Variants of a minibinder against a bacterial UspA domain-containing protein

The surface covered by the binder on this bacterial UspA domain-containing protein centred on a strand near the target's C-terminus. The strand offered backbone groups for pairing and a run of nonpolar side chains, while neighbouring helices and loops supplied a mixture of hydrophobic and charged groups. All structures and outcomes described here were computed, and none rests on a binding measurement.

Target sequence: MYQKILVPLDGSKLAECALSHVKNLVKEGAVEEVTLLNVVTVSILGHSELHPGPIDINTLRENLLMESRKYLAEVESQFASEGIHVKTESLEANRPADAISDYAQKNGVELIVIATHGYAGLKKLMFGSVALRVLHDSHVPVLLIRPESCR

Starting minibinder, 74 residues: GLEPADIALRFFERFPGPNAIIERNPDDPYLHRITVLKLVRDENGELVYRTRTYRVVFDPDDDDEVTVELLAEN

Co-folded model of the target and the binder:
């Protein structure tokens, strides 16, 4: 039984692979509170090449946070349609893994749920840079969800 | 030395399963508690997790030495 769990999401199908497992954990009574977390990293490089003139960092930051909140609201709505209440958090940070670990520690999170990469045919477990860093630095247990277990 | 990802990989080579909870000992990077989860259907057709929890200790001087002790089973 875990009271509070944290599910980092980045909009990718891989990260969203974990959501069905989280729903199952809630339904069987293994989890009381779920927080969906999206970490936004503000990058000038990708936007400065497409925009003439000066970049307003505050406007860029607010737009990225707004899109993050909108994304999490869409995922929250999917949970709500199944009778599952979740919390959402949008954070700005330059180092997503540190933000995830810090959030978990500060908020009494008991489990972090992260989907991993896998290589077919080699049975090799591969981590993205964020997942590897979280696994290395976290004092909180980490549930690793493999892509093969996503249905 | 062994990184957390290497520990998970070596464990899964011995105990294949799709999902696991990794609990790193904060004072000993070679001591882990690993819970393997298997999703099964119960008598009512509901999806539930069956679990096995292991104490896993890796030898820092020998990559092939691992001690695995079953702690709990659900």
């Amino acid at each position: 039984m875990y009271q509070k769990i944290l599910v980092p999401l980045d909009g990718s199908k891989l990260a969203e692979c974990a959501l069905s497992h989280v729903k199952n954990l809630v339904k069987e009574g293994a989890v009381e509170e779920v927080t969906l977390l999206n970490v936004v990293t503000v990058s000038i490089l990708g936007h400065s090449e497409l925009h003439p003139g000066p970049i307003d960092i505050n406007t860029l930051r607010e737009n990225l946070l707004m899109e993050s909140r909108k994304y999490l609201a869409e995922v929250e709505s999917q949970f709500a349609s199944e009778g599952i209440h979740v919390k959402t958090e949008s954070l700005e940070a330059n180092r997503p893994a540190d933000a995830i670990s810090d959030y978990a520690q500060k908020n009494g999170v008991e489990l972090i749920v992260i989907a991993t990469h896998g290589y077919a045919g080699l049975k090799k477990l591969m981590f993205g840079s964020v997942a590897l860093r979280v696994l290395h630095d976290s004092h909180v247990p980490v549930l690793l969800i493999r892509p093969e277990s996503c249905r | 030395g062994l990184e957390p990802a290497d520990i998970a990989l070596r464990f899964f080579e011995r105990f294949p399963g799709p999902n696991a909870i990794i609990e790193r000992n904060p004072d000993d990077p070679y001591l882990h508690r690993i819970t393997v989860l298997k999703l099964v259907r119960d008598e009512n057709g509901e999806l539930v997790y069956r679990t096995r929890t292991y104490r896993v200790v890796f030898d820092p001087d020998d990559d092939d030495e691992v001690t695995v002790e079953l702690l709990a089973e659900n």

In the starting model, the binder's first strand paired with the target strand, A20 and I22 forming backbone hydrogen bonds to target L144 and V142. The binder's first helix lay against target K124, L125, F127, L135 and H136, and its third strand reached the target helix bearing H21, L25 and E28. Each trial made one or more swaps in the parent, meaning the best design up to that point, and was judged against it.

Trial 1 made the swap R24S, in the loop after the binder's first strand, and gave a poorer predicted binder. The arginine had donated a hydrogen bond to the backbone of target H136, whereas the serine variant could not be placed reliably on the target. Serine was probably too short to keep that bond and offered little nonpolar surface in exchange. The parent was retained.

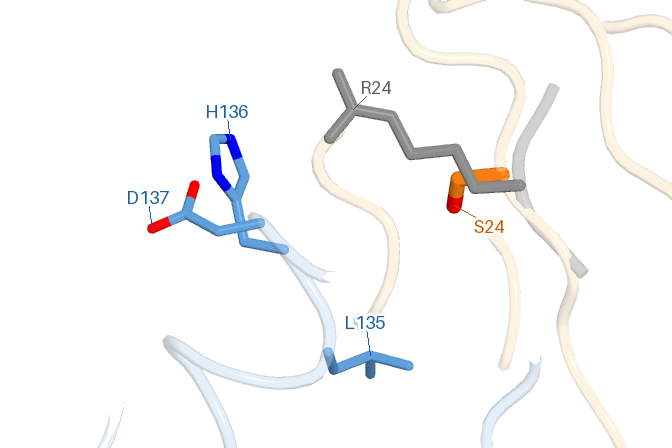
R24S beside target L135, H136 and D137, with the old side chain gray, the new one orange and target residues blue. The close-ups each come from a single predicted structure, whose polar contacts are dashed; the text goes by what most predictions agree on, which may be fewer bonds.

Trial 2 combined I22A in the first strand with L37S in the second, and the pair underperformed in silico. Binder I22 had rested against target L135 and L144, while L37 had only grazed target L143. The variant had no dependable modelled position and was set aside. Both swaps removed hydrophobic bulk, a plausible cause, but their shares could not be separated.

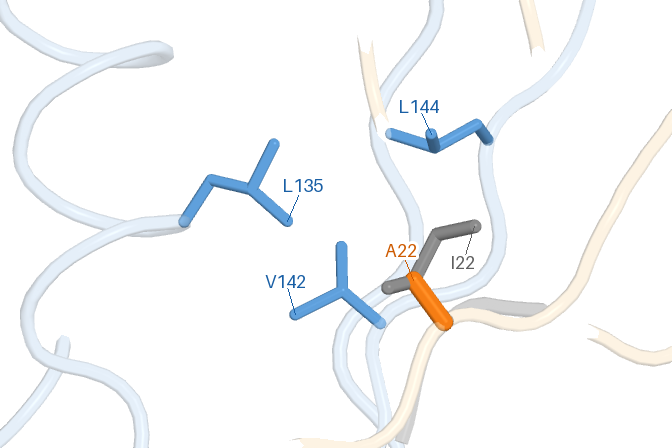
The I22A swap with target L135, V142 and L144.

In trial 3, E3T near the binder's N-terminus and Y49H in the third strand together produced a better predicted binder. The tyrosine had hydrogen-bonded to target H21, touched L25 and bonded through its backbone to E28. Histidine kept the L25 contact and engaged E28 with its side chain, as suits a ring that can donate a hydrogen bond to a carboxylate. Binder position 3 lost a marginal contact with target H136. Elsewhere, binder R10 reached target Y119, and F12 replaced P18 as a backbone partner of target R146. The histidine offered the more visible explanation, although neither swap was tested alone. Both were carried forward.

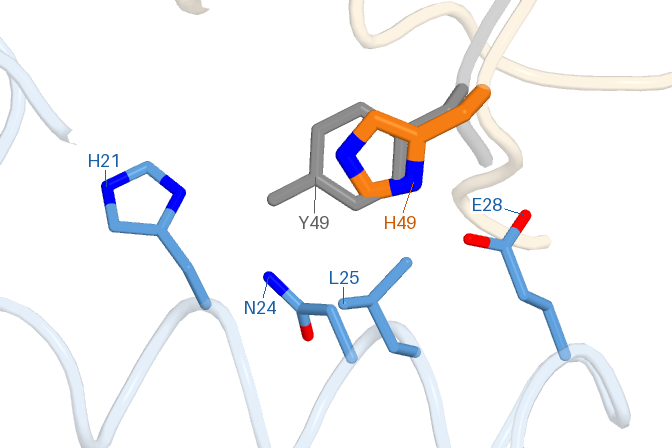
Y49H among target H21, N24, L25 and E28.

Trial 4 paired L9H in the first helix with L47N in the third strand, a combination predicted to be tolerated. In this parent, L9 lay against target G118 and L132. Histidine instead met target K123 and K124, hydrogen-bonding to the backbone of K123, while binder position 47 stayed at the fringe near target E28. Other helix contacts were exchanged, with binder P4 gaining target L135 and H136 and binder R10 losing target Y119. Gains and losses may have cancelled, and neither swap was kept.

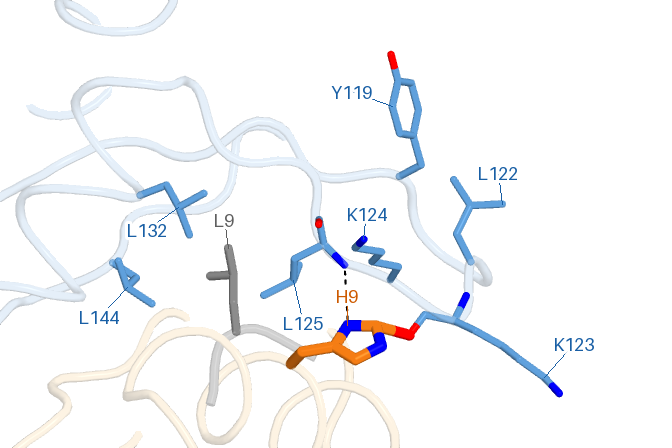
L9H with nearby target residues, including K123, K124 and L132.

P16V, in the loop leading into the first strand, was predicted in trial 5 to be severely damaging. The proline had made no persistent contact with the target, yet the variant lacked a credible docked arrangement, so direct contacts did not explain the result. Proline restricts the backbone and may have held the loop in a shape that presented the strand for pairing. It remained in the parent.

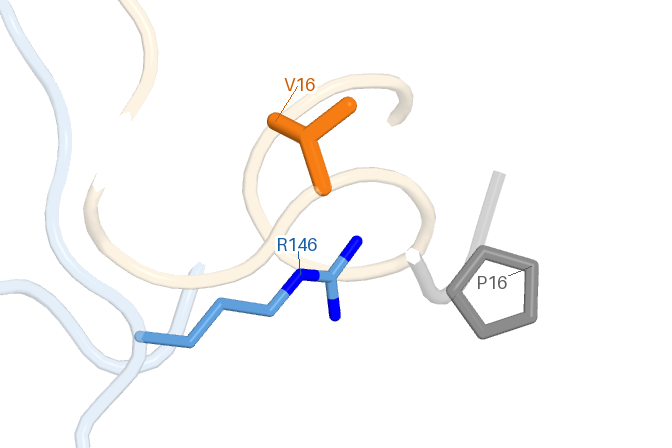
P16V near target R146, with the variant laid onto the parent's pose.

Trial 6 introduced V48N in the third strand and left predicted binding about the same. Valine and asparagine each brushed target E28 only lightly, which suggested that the interface was little affected by polarity at this position. The parent kept its valine.

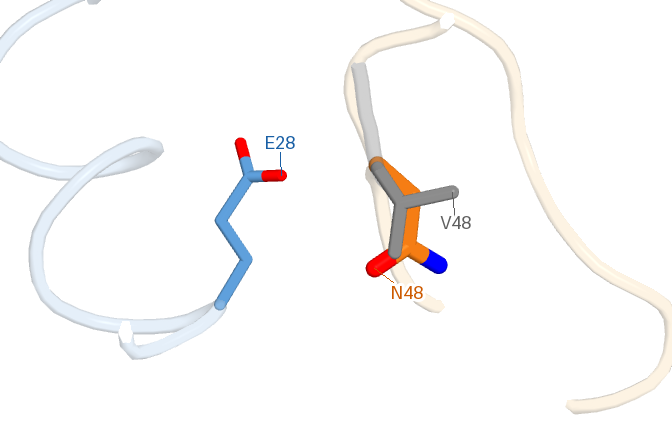
The V48N swap next to target E28.

With R24P, trial 7 outperformed the parent in silico. The arginine's hydrogen bond to the backbone of target H136 gave way to contacts between the proline ring and target H139, V140 and P141. The binder's helix also gained contacts with target F127, L135 and H136, while losing those with G118 and Y119. Serine and proline both removed the arginine, with opposite outcomes, so the benefit probably came from what proline added: a compact nonpolar ring against the target loop and a stiffer backbone. This variant became the parent.

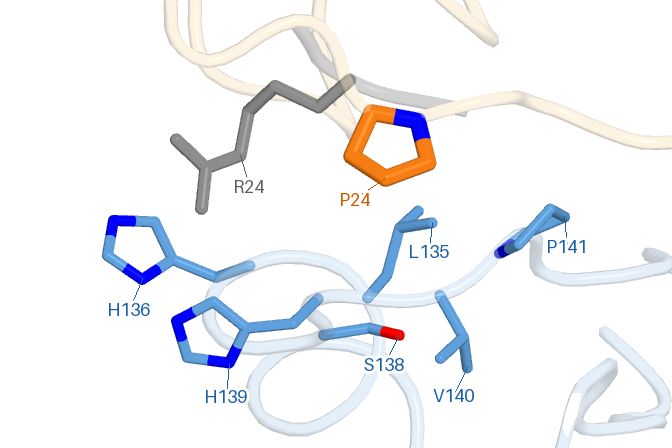
R24P alongside target H136, H139, V140 and P141.

Trial 8 placed N19Y in the first strand and yielded a far poorer predicted binder. The asparagine had lain against target I145 while hydrogen-bonding to S149 and to the backbone of R146. With tyrosine, no trustworthy model of the complex emerged. A large ring with a distant hydroxyl presumably could not reproduce the close polar fit of a small amide, and the swap was dropped.

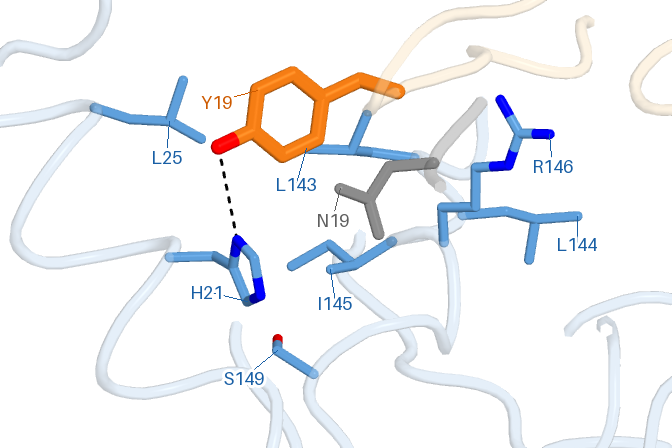
N19Y and surrounding target residues, including I145, R146 and S149.

Trial 9 joined I22L in the first strand to H49T in the third, and the variant underperformed by a wide margin in silico. In the parent, I22 paired with target V142 and touched L144, while H49 contacted target L25 and held E28 through both backbone and side chain. The variant's placement was too uncertain to assign new contacts. Either the altered branching at 22 or the shorter reach at 49 could have been responsible, and the parent stood.

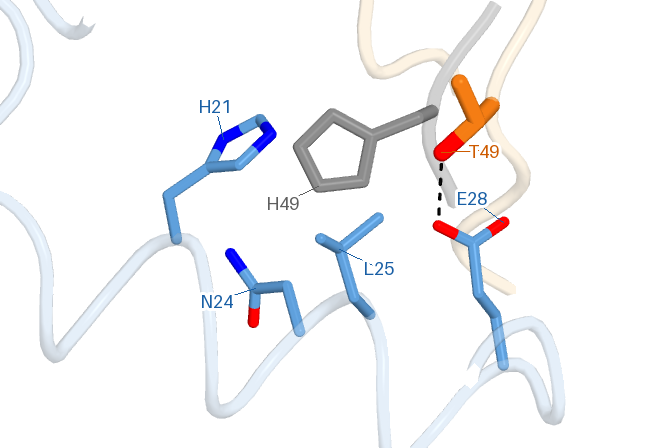
The H49T swap with target H21, N24, L25 and E28.

H49F, made alone in trial 10, was predicted to be strongly damaging. The histidine's contacts with target L25 and E28 gave way to a poorly defined complex. Phenylalanine preserved a ring but had no side-chain hydrogen-bonding group, whereas both tyrosine and histidine had found a polar partner on this target helix. Aromatic character alone therefore seemed insufficient, and histidine stayed.

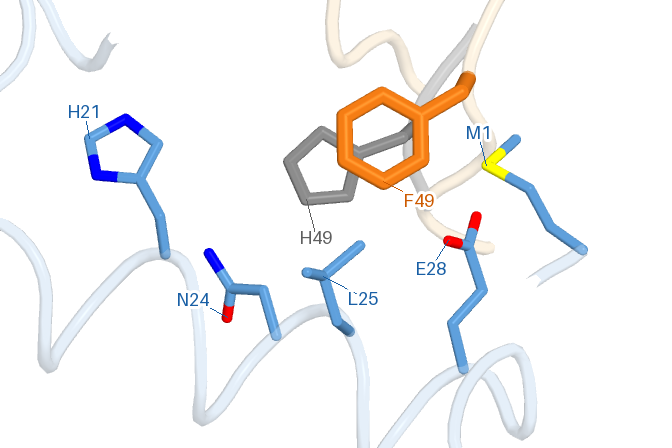
H49F shown with target M1, H21, N24, L25 and E28.

Trial 11 tested I22L by itself, and the variant performed on a par with the parent in silico. Leucine preserved the backbone bond to target V142 and the contact with L144, although binder F12 lost touch with target L125 and binder I21 with target P141. The site apparently accepted either large aliphatic residue. By inference, the loss in trial 9 arose from H49T, alone or in combination. The leucine was not adopted.

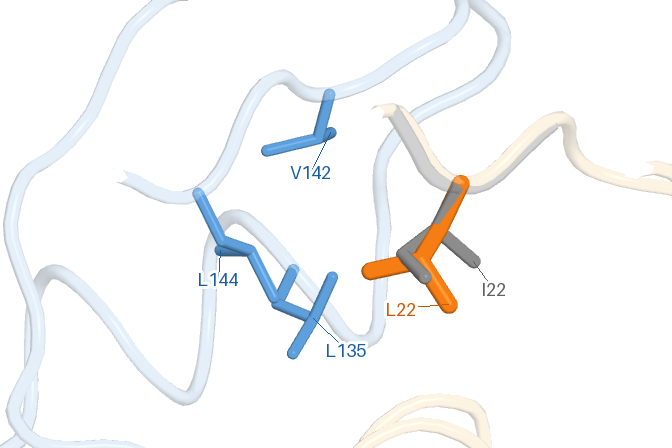
I22L beside target L135, V142 and L144.

Trial 12 made P18W, just before the first strand, and the result was a far better predicted binder. The proline had formed a backbone hydrogen bond with target R146, a residue that the tryptophan merely skimmed, so local contacts did not account for the gain. The clearer changes lay along the binder's helix, where D6 formed a salt bridge with target K123, L9 met the same lysine and F12 met target M126, while contacts with target L125 and H136 were lost. The swap may have altered the loop and let the helix seat more favorably. It was carried forward.

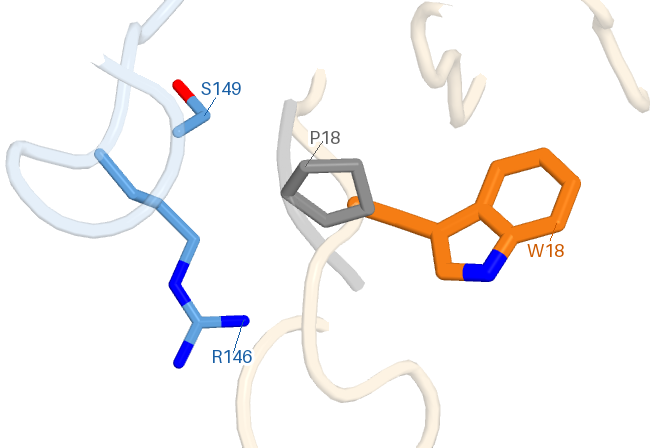
The P18W swap near target R146 and S149.

In trial 13, N19L fell far short of the parent in silico. Leucine kept the contact with target I145 and added H21 and L143, but could not make the asparagine's hydrogen bonds to R146 and S149. The binder's helix also lost its salt bridge to target K123 and the contact between F12 and target M126. Together with the tyrosine result, this suggested that a small hydrogen-bonding group mattered more here than added nonpolar surface. Asparagine was retained.

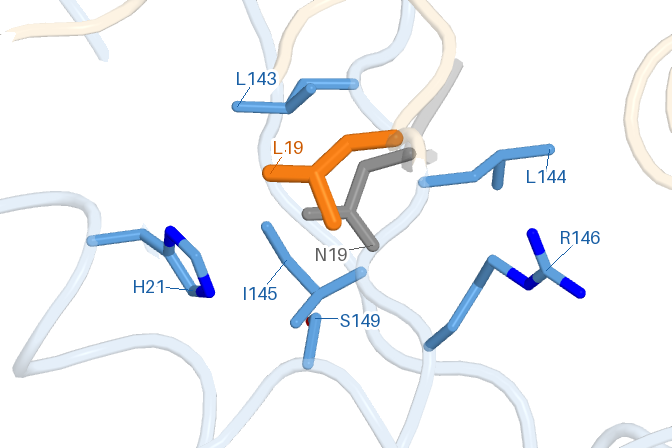
N19L among target H21, L143, I145, R146 and S149.

V48K, the swap in trial 14, was predicted to be neutral. Lysine leaned against target E28 as valine had in this parent, and no salt bridge appeared despite the opposite charges. As with asparagine earlier, the identity of this side chain seemed to matter little, and the parent was unchanged.

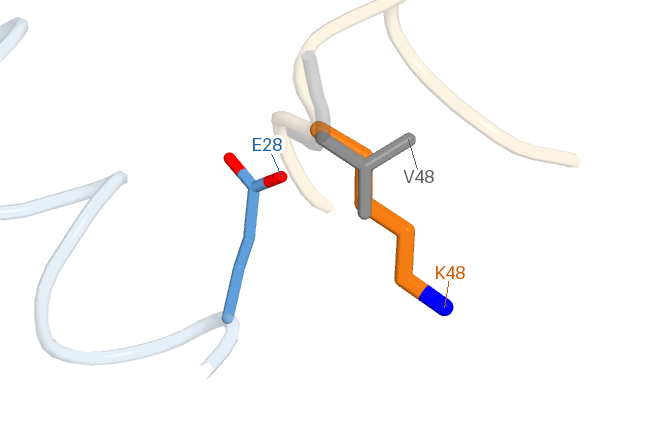
V48K alongside target E28.

Trial 15 introduced R41Q in the second strand and gave neither a better nor a poorer predicted binder. Neither residue engaged the target consistently, so removing the charge probably cost the interface nothing of importance. The swap was not taken up.

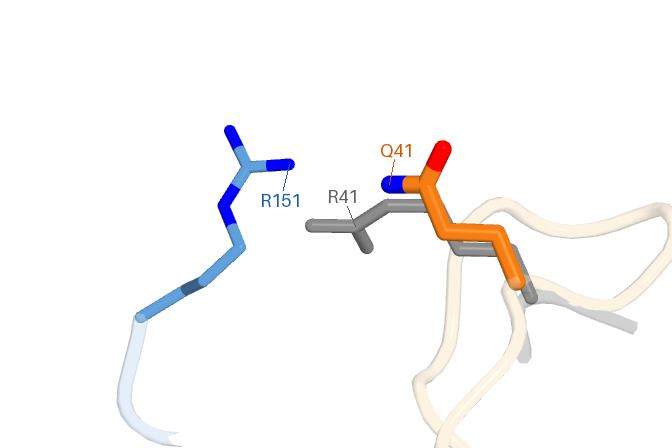
The R41Q swap shown with target R151.

Trial 16 put L9K into the first helix and was predicted to be damaging. Leucine had nestled among target K123, M126 and F127, whereas lysine touched only L125. The salt bridge from binder D6 disappeared, as did the contacts of A8 with target F127 and of F12 with target M126. Since histidine had been tolerated here in an earlier parent, alongside another swap, polarity alone was an incomplete explanation. A positive charge near target K123 may have been unfavorable, or the reseated helix may have depended more on leucine. The parent was kept.

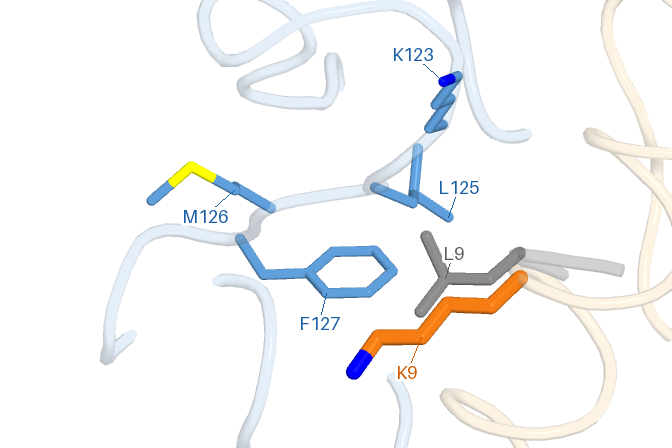
L9K with target K123, L125, M126 and F127.

The best design overall came from trial 12 and carried E3T, P18W, R24P and Y49H. It was a far better predicted binder than the start, and its interface was modelled with confidence.

Final sequence: GLTPADIALRFFERFPGWNAIIEPNPDDPYLHRITVLKLVRDENGELVHRTRTYRVVFDPDDDDEVTVELLAEN

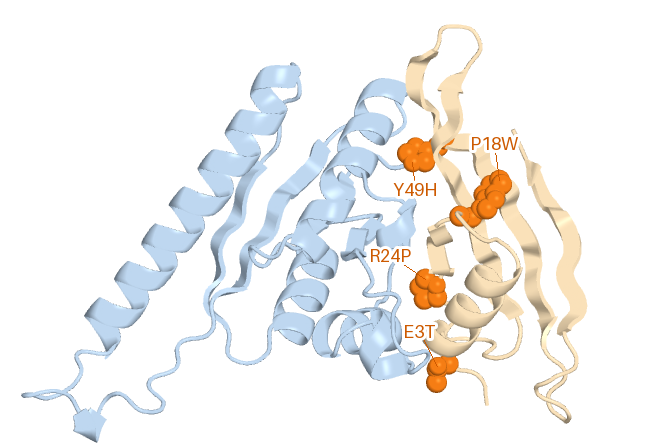
The whole final complex, with the target pale blue, the binder pale orange and side chains that differ from the start as orange spheres.

For this target, the predictions favored a binder strand paired with target V142 and L144, carrying a small hydrogen-bonding amide at binder position 19 and isoleucine or leucine at 22. Around that strand they favored proline at 24 against the target's H139 to P141 loop, along with proline at 16 and tryptophan at 18, both of which probably acted through loop shape. On one flank, the preferred helix presented nonpolar A5, A8, L9 and F12 to target M126 and F127, with acidic D6 opposite target K123. On the other, position 49 was best served by a ring able to hydrogen-bond, such as histidine facing target E28. Binder positions 41 and 48 accepted the swaps tried. The predictions argued against bulky replacements at 19, valine at 16, serine at 24, lysine at 9, phenylalanine and probably threonine at 49, and the removal of hydrophobic bulk from 22 and 37 together.